Client: My target is an arginine repressor from Acidobacteriota. Where does my minibinder sit on it?

Target: MTKTYRHGQILNLIRSQSIRTQEELAQALHKSGIEVTQVTLSRDIHELGLVKGPQGYQVQERAAPPEEPAALGRAVAEFVRDVKTAQNVIIIKTASGHAQPVAVALDREAWPEIAGTIAGDDTVFAVAPDSRLALKAREKILALLR

Starting binder: SSERREILRKMREAIDDYYSDLRQAISENLEDIEEEGEEEEAAAESLAGTIANLTLFFIERMEELQRRLAAA

Modelled complex:
């Protein structure tokens, strides 16, 4: 089991459940088929920047300076020309040659509405778990266009 | 009572586990530097963060055991 995959599963668990202790996180990972030592878990928590909020563990959002947009916001504002949905697929049209930077920026955000992306030259397909979440993802992308 | 003695044994176990975890974290950090070539400053930051979370886990275990002991 790779570190990258384990980190992804930790993020999925804390977003989908209220996890308040390291023991609860270890138990949730165990139910997902992932065994970790306490040292590994403690390191993962640090490396992922997890903090305990009122609802349990969450990713600490690093505040960007208010005068600069987030990397996704910049990529969307500069390159995205249209956003549509087809069932659970979000279709993002970009300037020629710029689909990959947009897809990379989307993947980095790790939105629960988007399971993954594929980029061609001027088109990104983002896959949502269902059509309702696809519409929600489209709304979130359009908000970055203003 | 046997319940109180069990809780005290678990507290001792939690202490032993905490020290074992600290030793393991330090050993892995040294291996990362010596075998994997990780920068010493980055390794020190990583170790400090790991130790902080191990310490929090220990405190959480001890607080739960103390609550059980008070109720026993």
């Amino acid at each position: 089991m790779t570190k990258t995959y384990r980190h992804g599963q930790i993020l999925n668990l804390i977003r989908s459940q209220s996890i308040r202790t390291q023991e609860e996180l270890a138990q949730a990972l165990h139910k997902s088929g992932i065994e970790v030592t306490q040292v590994t878990l403690s390191r993962d928590i640090h490396e992922l920047g997890l903090v305990k909020g009122p609802q349990g563990y969450q990713v600490q959002e690093r505040a960007a300076p208010p005068e600069e947009p987030a990397a996704l916001g910049r990529a969307v504002a500069e390159f995205v020309r249209d956003v549509k949905t087809a069932q659970n697929v979000i279709i993002i049209k970009t300037a020629s040659g710029h689909a990959q930077p947009v897809a990379v920026a989307l993947d980095r955000e790790a939105w629960p509405e988007i399971a993954g992306t594929i980029a061609g030259d001027d088109t990104v397909f983002a896959v949502a778990p269902d059509s309702r979440l696809a519409l929600k993802a489209r709304e979130k992308i359009l908000a970055l266009l203003r | 009572s046997s319940e109180r003695r069990e809780i005290l044994r678990k507290m001792r176990e939690a202490i032993d586990d905490y020290y074992s975890d600290l030793r393991q974290a330090i050993s892995e950090n040294l291996e990362d530097i010596e075998e994997e070539g990780e920068e010493e400053e980055a390794a020190a930051e990583s170790l400090a963060g790991t130790i902080a979370n191990l310490t929090l886990f220990f405190i959480e275990r001890m607080e739960e055991l103390q609550r059980r002991l008070a109720a026993a």

Consultant: It lays two helices against a mostly helical patch that includes target Gln22, Val39, Ser42 and Arg43. Every structure and effect here is a prediction, with no measurement behind it.

Client: Binder Phe57, in helix 2, rests against target Gln22 and Gln38. Assume the first candidate carries F57Y. Is binding predicted to drop?

Consultant: No, it's predicted to rise, so this becomes the baseline. Tyrosine keeps both contacts, and its hydroxyl may suit these polar neighbors.

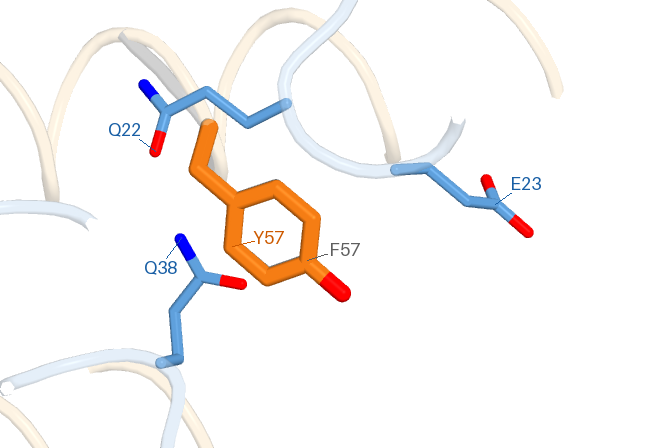
F57Y beside target Gln22, Glu23 and Gln38, with the old side chain gray, the new one orange and target residues blue. Here and below, any dashes link polar atoms that lie close in one sampled model; the description keeps to bonds found in a majority of the models.

Client: Binder Thr50, in helix 2, touches target Ser42 and Arg43. Which direction does predicted affinity move with T50I?

Consultant: Downward. Isoleucine keeps Arg43 but loses Ser42, perhaps fitting less well than the small, polar threonine.

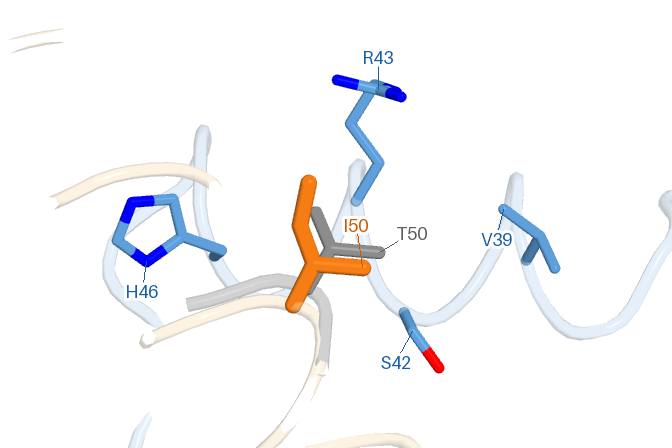
T50I among target Val39, Ser42, Arg43 and His46.

Client: Can you tell me whether T50R, replacing that same threonine, damages the modelled interface?

Consultant: Yes, binding likely suffers badly. No reliable placement of the binder emerges. Arginine is probably too long here, and brings positive charge near target Arg43.

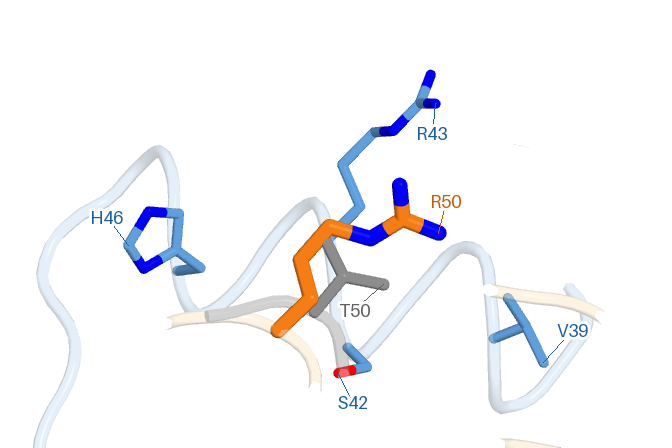
T50R with target Val39, Ser42, Arg43 and His46.

Client: In helix 2, binder Glu45 grazes target His46, and Leu56 grazes target Gln22. Is binding predicted to drop with E45R+L56Y?

Consultant: Yes, it's predicted to drop. Both light contacts persist, and Tyr56 also brushes target Lys52. That doesn't explain the loss, and neither change can be singled out.

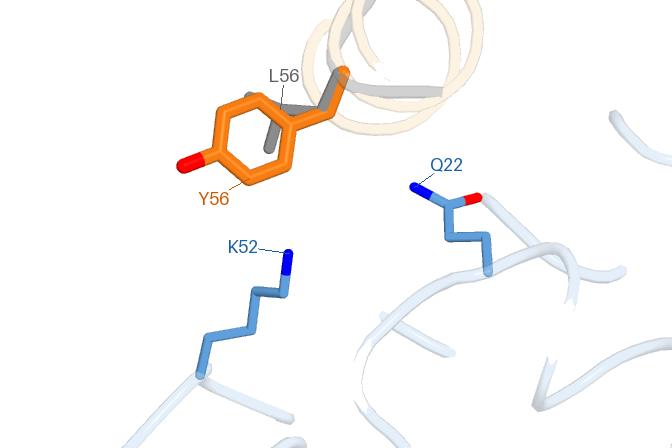
L56Y near target Gln22 and Lys52.

Client: Binder Gly49, in helix 2, just reaches target His46. Where does computed affinity go with G49V?

Consultant: Sharply downward, with no dependable bound arrangement. Glycine probably lets the helix approach closely, leaving no room for a branched side chain.

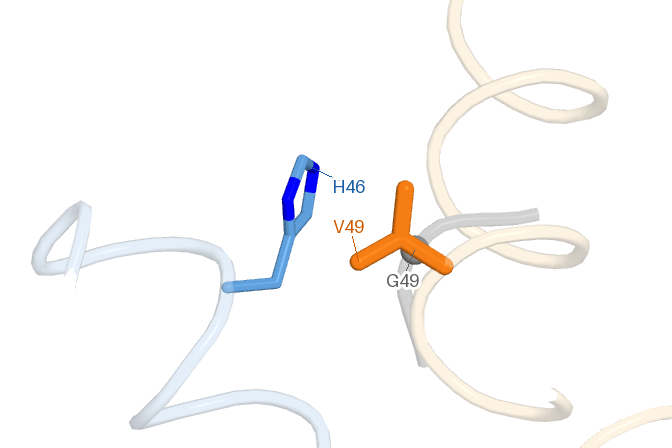
G49V next to target His46.

Client: Binder Asp21, in helix 1, lies against target Val39. Does D21A damage the modelled interface?

Consultant: Yes, binding likely suffers. Alanine hardly reaches Val39, and binder Glu60 loses its contact with target Thr21 and its hydrogen bond to the Gln22 backbone. The shorter side chain may let the binder shift.

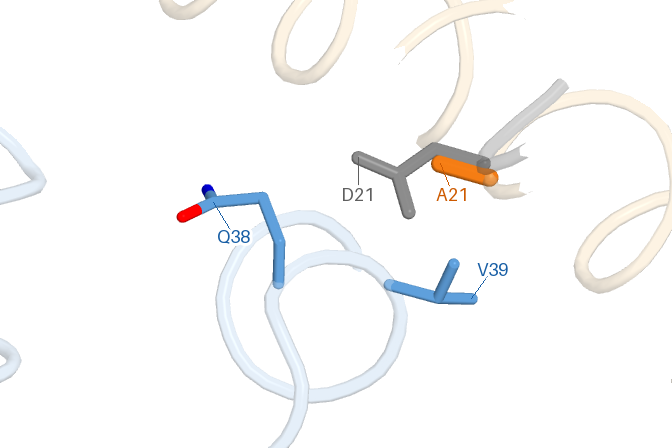
D21A beside target Gln38 and Val39.

Client: Binder Ala25, in helix 1, skims target Val39. Asn53, in helix 2, hydrogen-bonds with target Gln22 and Ser42 through backbone atoms, and packs against Ser42 and Ile45. Assuming A25R+N53S, is binding predicted to drop?

Consultant: Yes, steeply, and the binder finds no convincing position. Serine may be too short to replace asparagine, or arginine may crowd Val39; the pair doesn't tell us which.

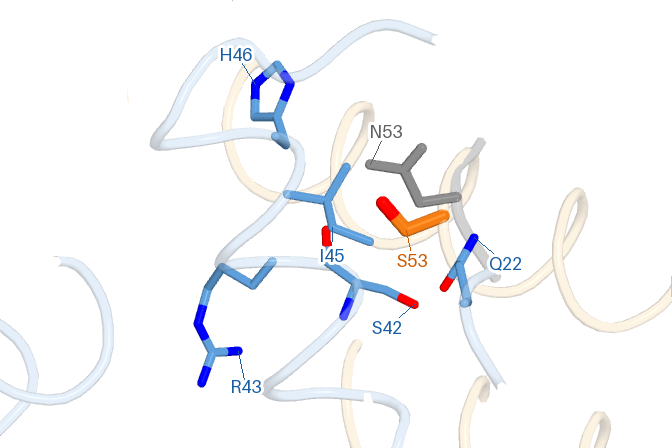
N53S laid onto the baseline's pose, with target Gln22, Ser42, Arg43, Ile45 and His46.

Client: Binder Ser46, in helix 2, lightly touches target Arg43 and His46. Which way does predicted affinity move with S46L?

Consultant: Upward, giving a new baseline. Leucine settles against target Arg43 and Glu47, probably covering the hydrocarbon stretches of those charged side chains.

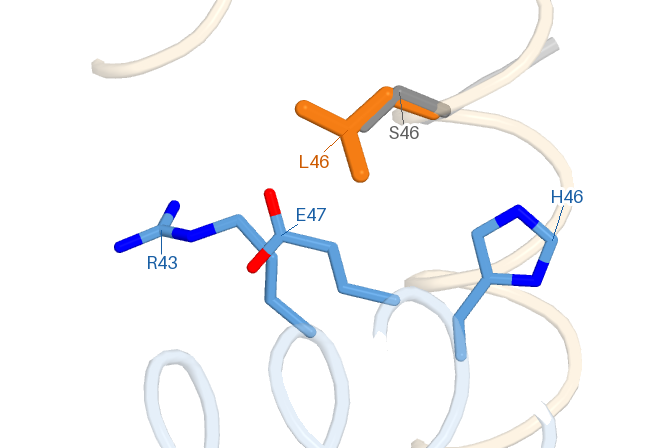
S46L with target Arg43, His46 and Glu47.

Client: Binder Asp32, in helix 1, has no lasting target contact. Would D32E harm the modelled interface?

Consultant: No, binding likely holds, and the baseline stays. Glutamate only brushes target Arg43, apparently too lightly to matter.

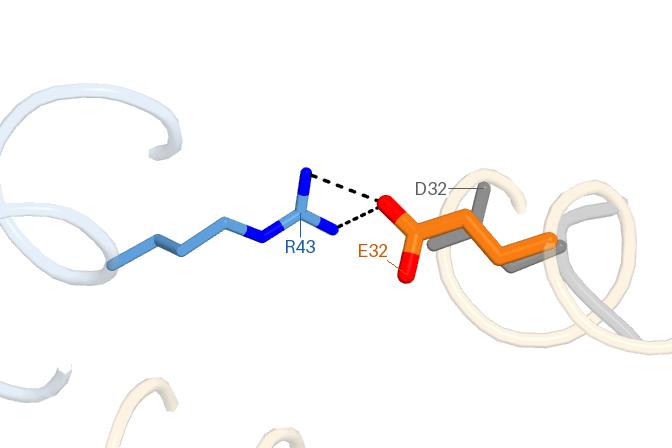
D32E near target Arg43.

Client: Binder Gln24, in helix 1, leans on target Val39. Suppose Q24L were introduced. Is binding predicted to drop?

Consultant: No, it's predicted to stay level, so we keep glutamine. Leucine makes the same contact, and extra hydrophobicity seems to add nothing.

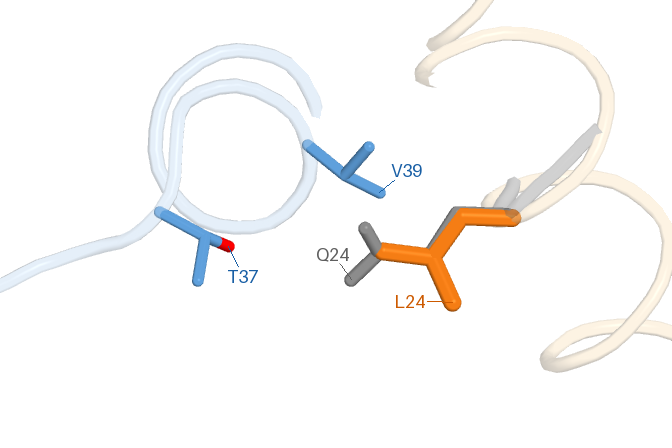
Q24L beside target Thr37 and Val39.

Client: Back to binder Asp21, against target Val39. Where does computed affinity move with D21N?

Consultant: Nowhere much; the baseline stands. Asparagine preserves that contact. Taken with the alanine result, this suggests size matters more than charge here.

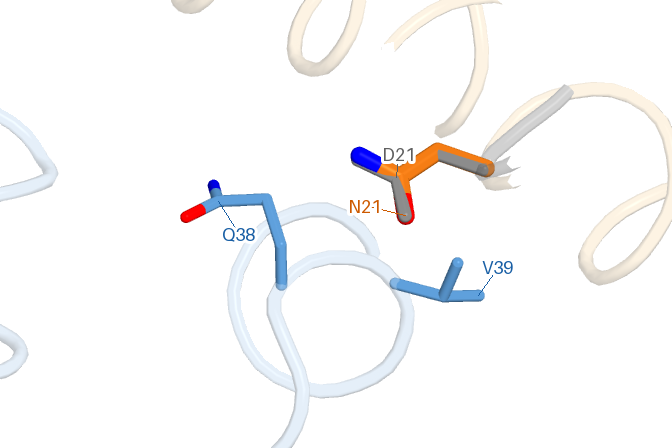
D21N beside target Gln38 and Val39.

Client: Binder Gln24 touches target Val39, and Thr50 touches target Ser42 and Arg43. Does Q24E+T50I damage the modelled interface?

Consultant: Yes, binding likely suffers. Glu24 keeps Val39, but Ile50 again misses Ser42, and binder Leu46 comes off Arg43. T50I was unfavorable alone, so it may account for this; the effect of Q24E is unclear.

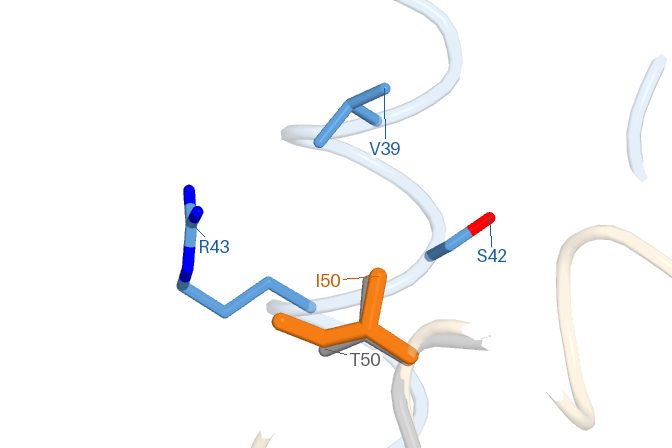
T50I with target Val39, Ser42 and Arg43.

Client: Binder Leu46 covers target Arg43 and Glu47, while Thr50 meets target Ser42 and Arg43. With L46E+T50V, is binding predicted to drop?

Consultant: Yes, it's predicted to drop. Glu46 forms a salt bridge with Arg43 but sits near the like-charged Glu47. Val50, threonine's shape without the hydroxyl, loses Ser42. Either could be responsible.

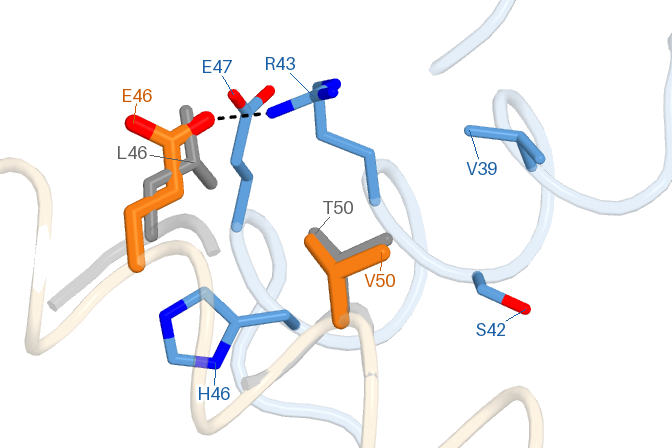
L46E+T50V among target Val39, Ser42, Arg43, His46 and Glu47.

Client: Binder Glu60, in helix 2, touches target Thr21, hydrogen-bonds to the Gln22 backbone and forms a salt bridge with Lys52. Which direction does predicted affinity take with E60K?

Consultant: Far downward. Lysine keeps only the Thr21 contact, and presumably repels Lys52. A new salt bridge from binder Asp32 to target Arg43 doesn't compensate.

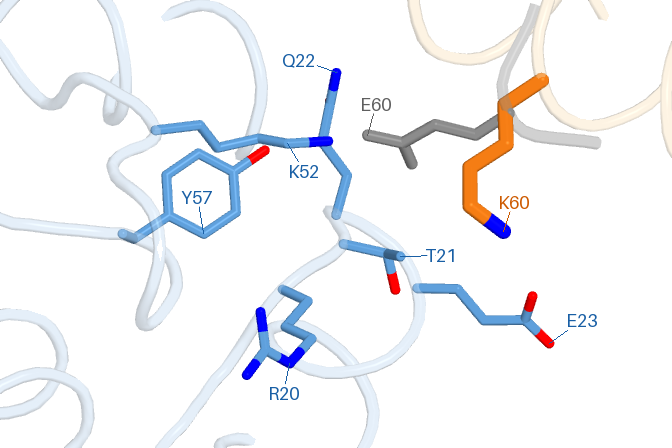
E60K with target Arg20, Thr21, Gln22, Glu23, Lys52 and Tyr57.

Client: Binder Arg5, in helix 1, makes no steady target contact, and Leu56 grazes target Gln22. Can you say whether R5E+L56I damages the modelled interface?

Consultant: No, it likely benefits binding, and becomes the baseline. Glu5 still has no stable contact. Ile56 brushes target Gln22 and Tyr57, and binder Glu60 gains a hydrogen bond to that tyrosine. The bond may explain the gain, but neither change can be credited alone.

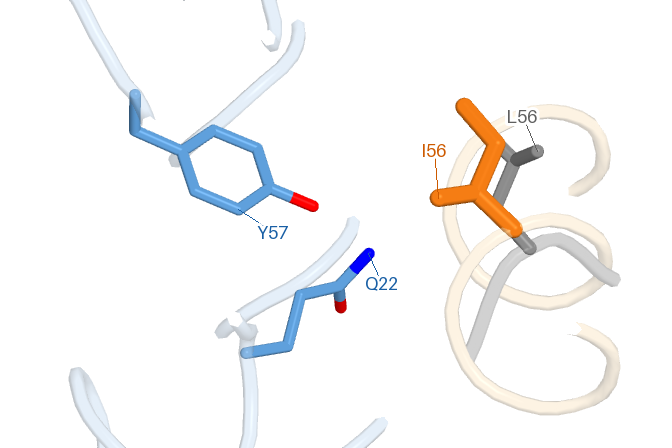
L56I near target Gln22 and Tyr57.

Client: Binder Lys10 and Asp32, both in helix 1, lack lasting target contacts. Assume K10Q+D32E. Is binding predicted to drop?

Consultant: No, it's predicted to stay level, and neither change is kept. Neither new residue steadily engages the target, probably why little happens.

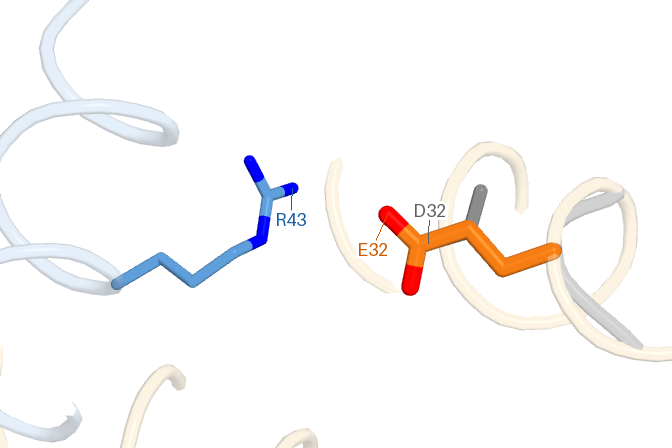
D32E with target Arg43.

Client: Which design comes out best overall?

Consultant: The one carrying R5E+S46L+L56I+F57Y. It is predicted to bind far better than the start, with a confidently modelled interface.

Final binder: SSEREEILRKMREAIDDYYSDLRQAISENLEDIEEEGEEEEAAAELLAGTIANLTIYFIERMEELQRRLAAA

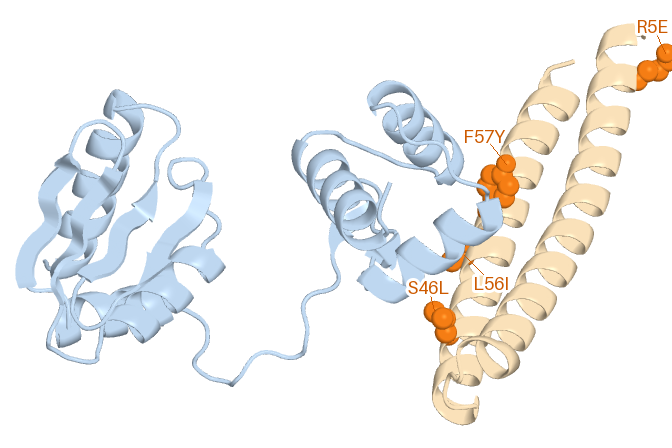
The final complex, with the target pale blue, the binder pale orange and side chains differing from the start as orange spheres.

Client: So what does this target want from a binder?

Consultant: The predictions favor a close-fitting helix 2. Keep glycine at binder position 49 and threonine at 50, against target Ser42 and Arg43. Leucine suits 46, over target Arg43 and Glu47, and tyrosine suits 57, against target Gln22 and Gln38. Position 60 favors glutamate, which bonds with target Lys52, Tyr57 and the Gln22 backbone. Binder Ile56 and Glu5 are supported only as a pair.

In helix 1, aspartate or asparagine at 21 and glutamine or leucine at 24 cover target Val39. Binder Asn53 and Leu54 sit centrally around target Ser42, and Glu28 pairs with target Arg43, so they seem worth keeping, though none is changed in isolation.

The predictions argue against bulk at binder position 49, larger or purely hydrophobic side chains at 50, trimming 21 to alanine, and positive charge at 60.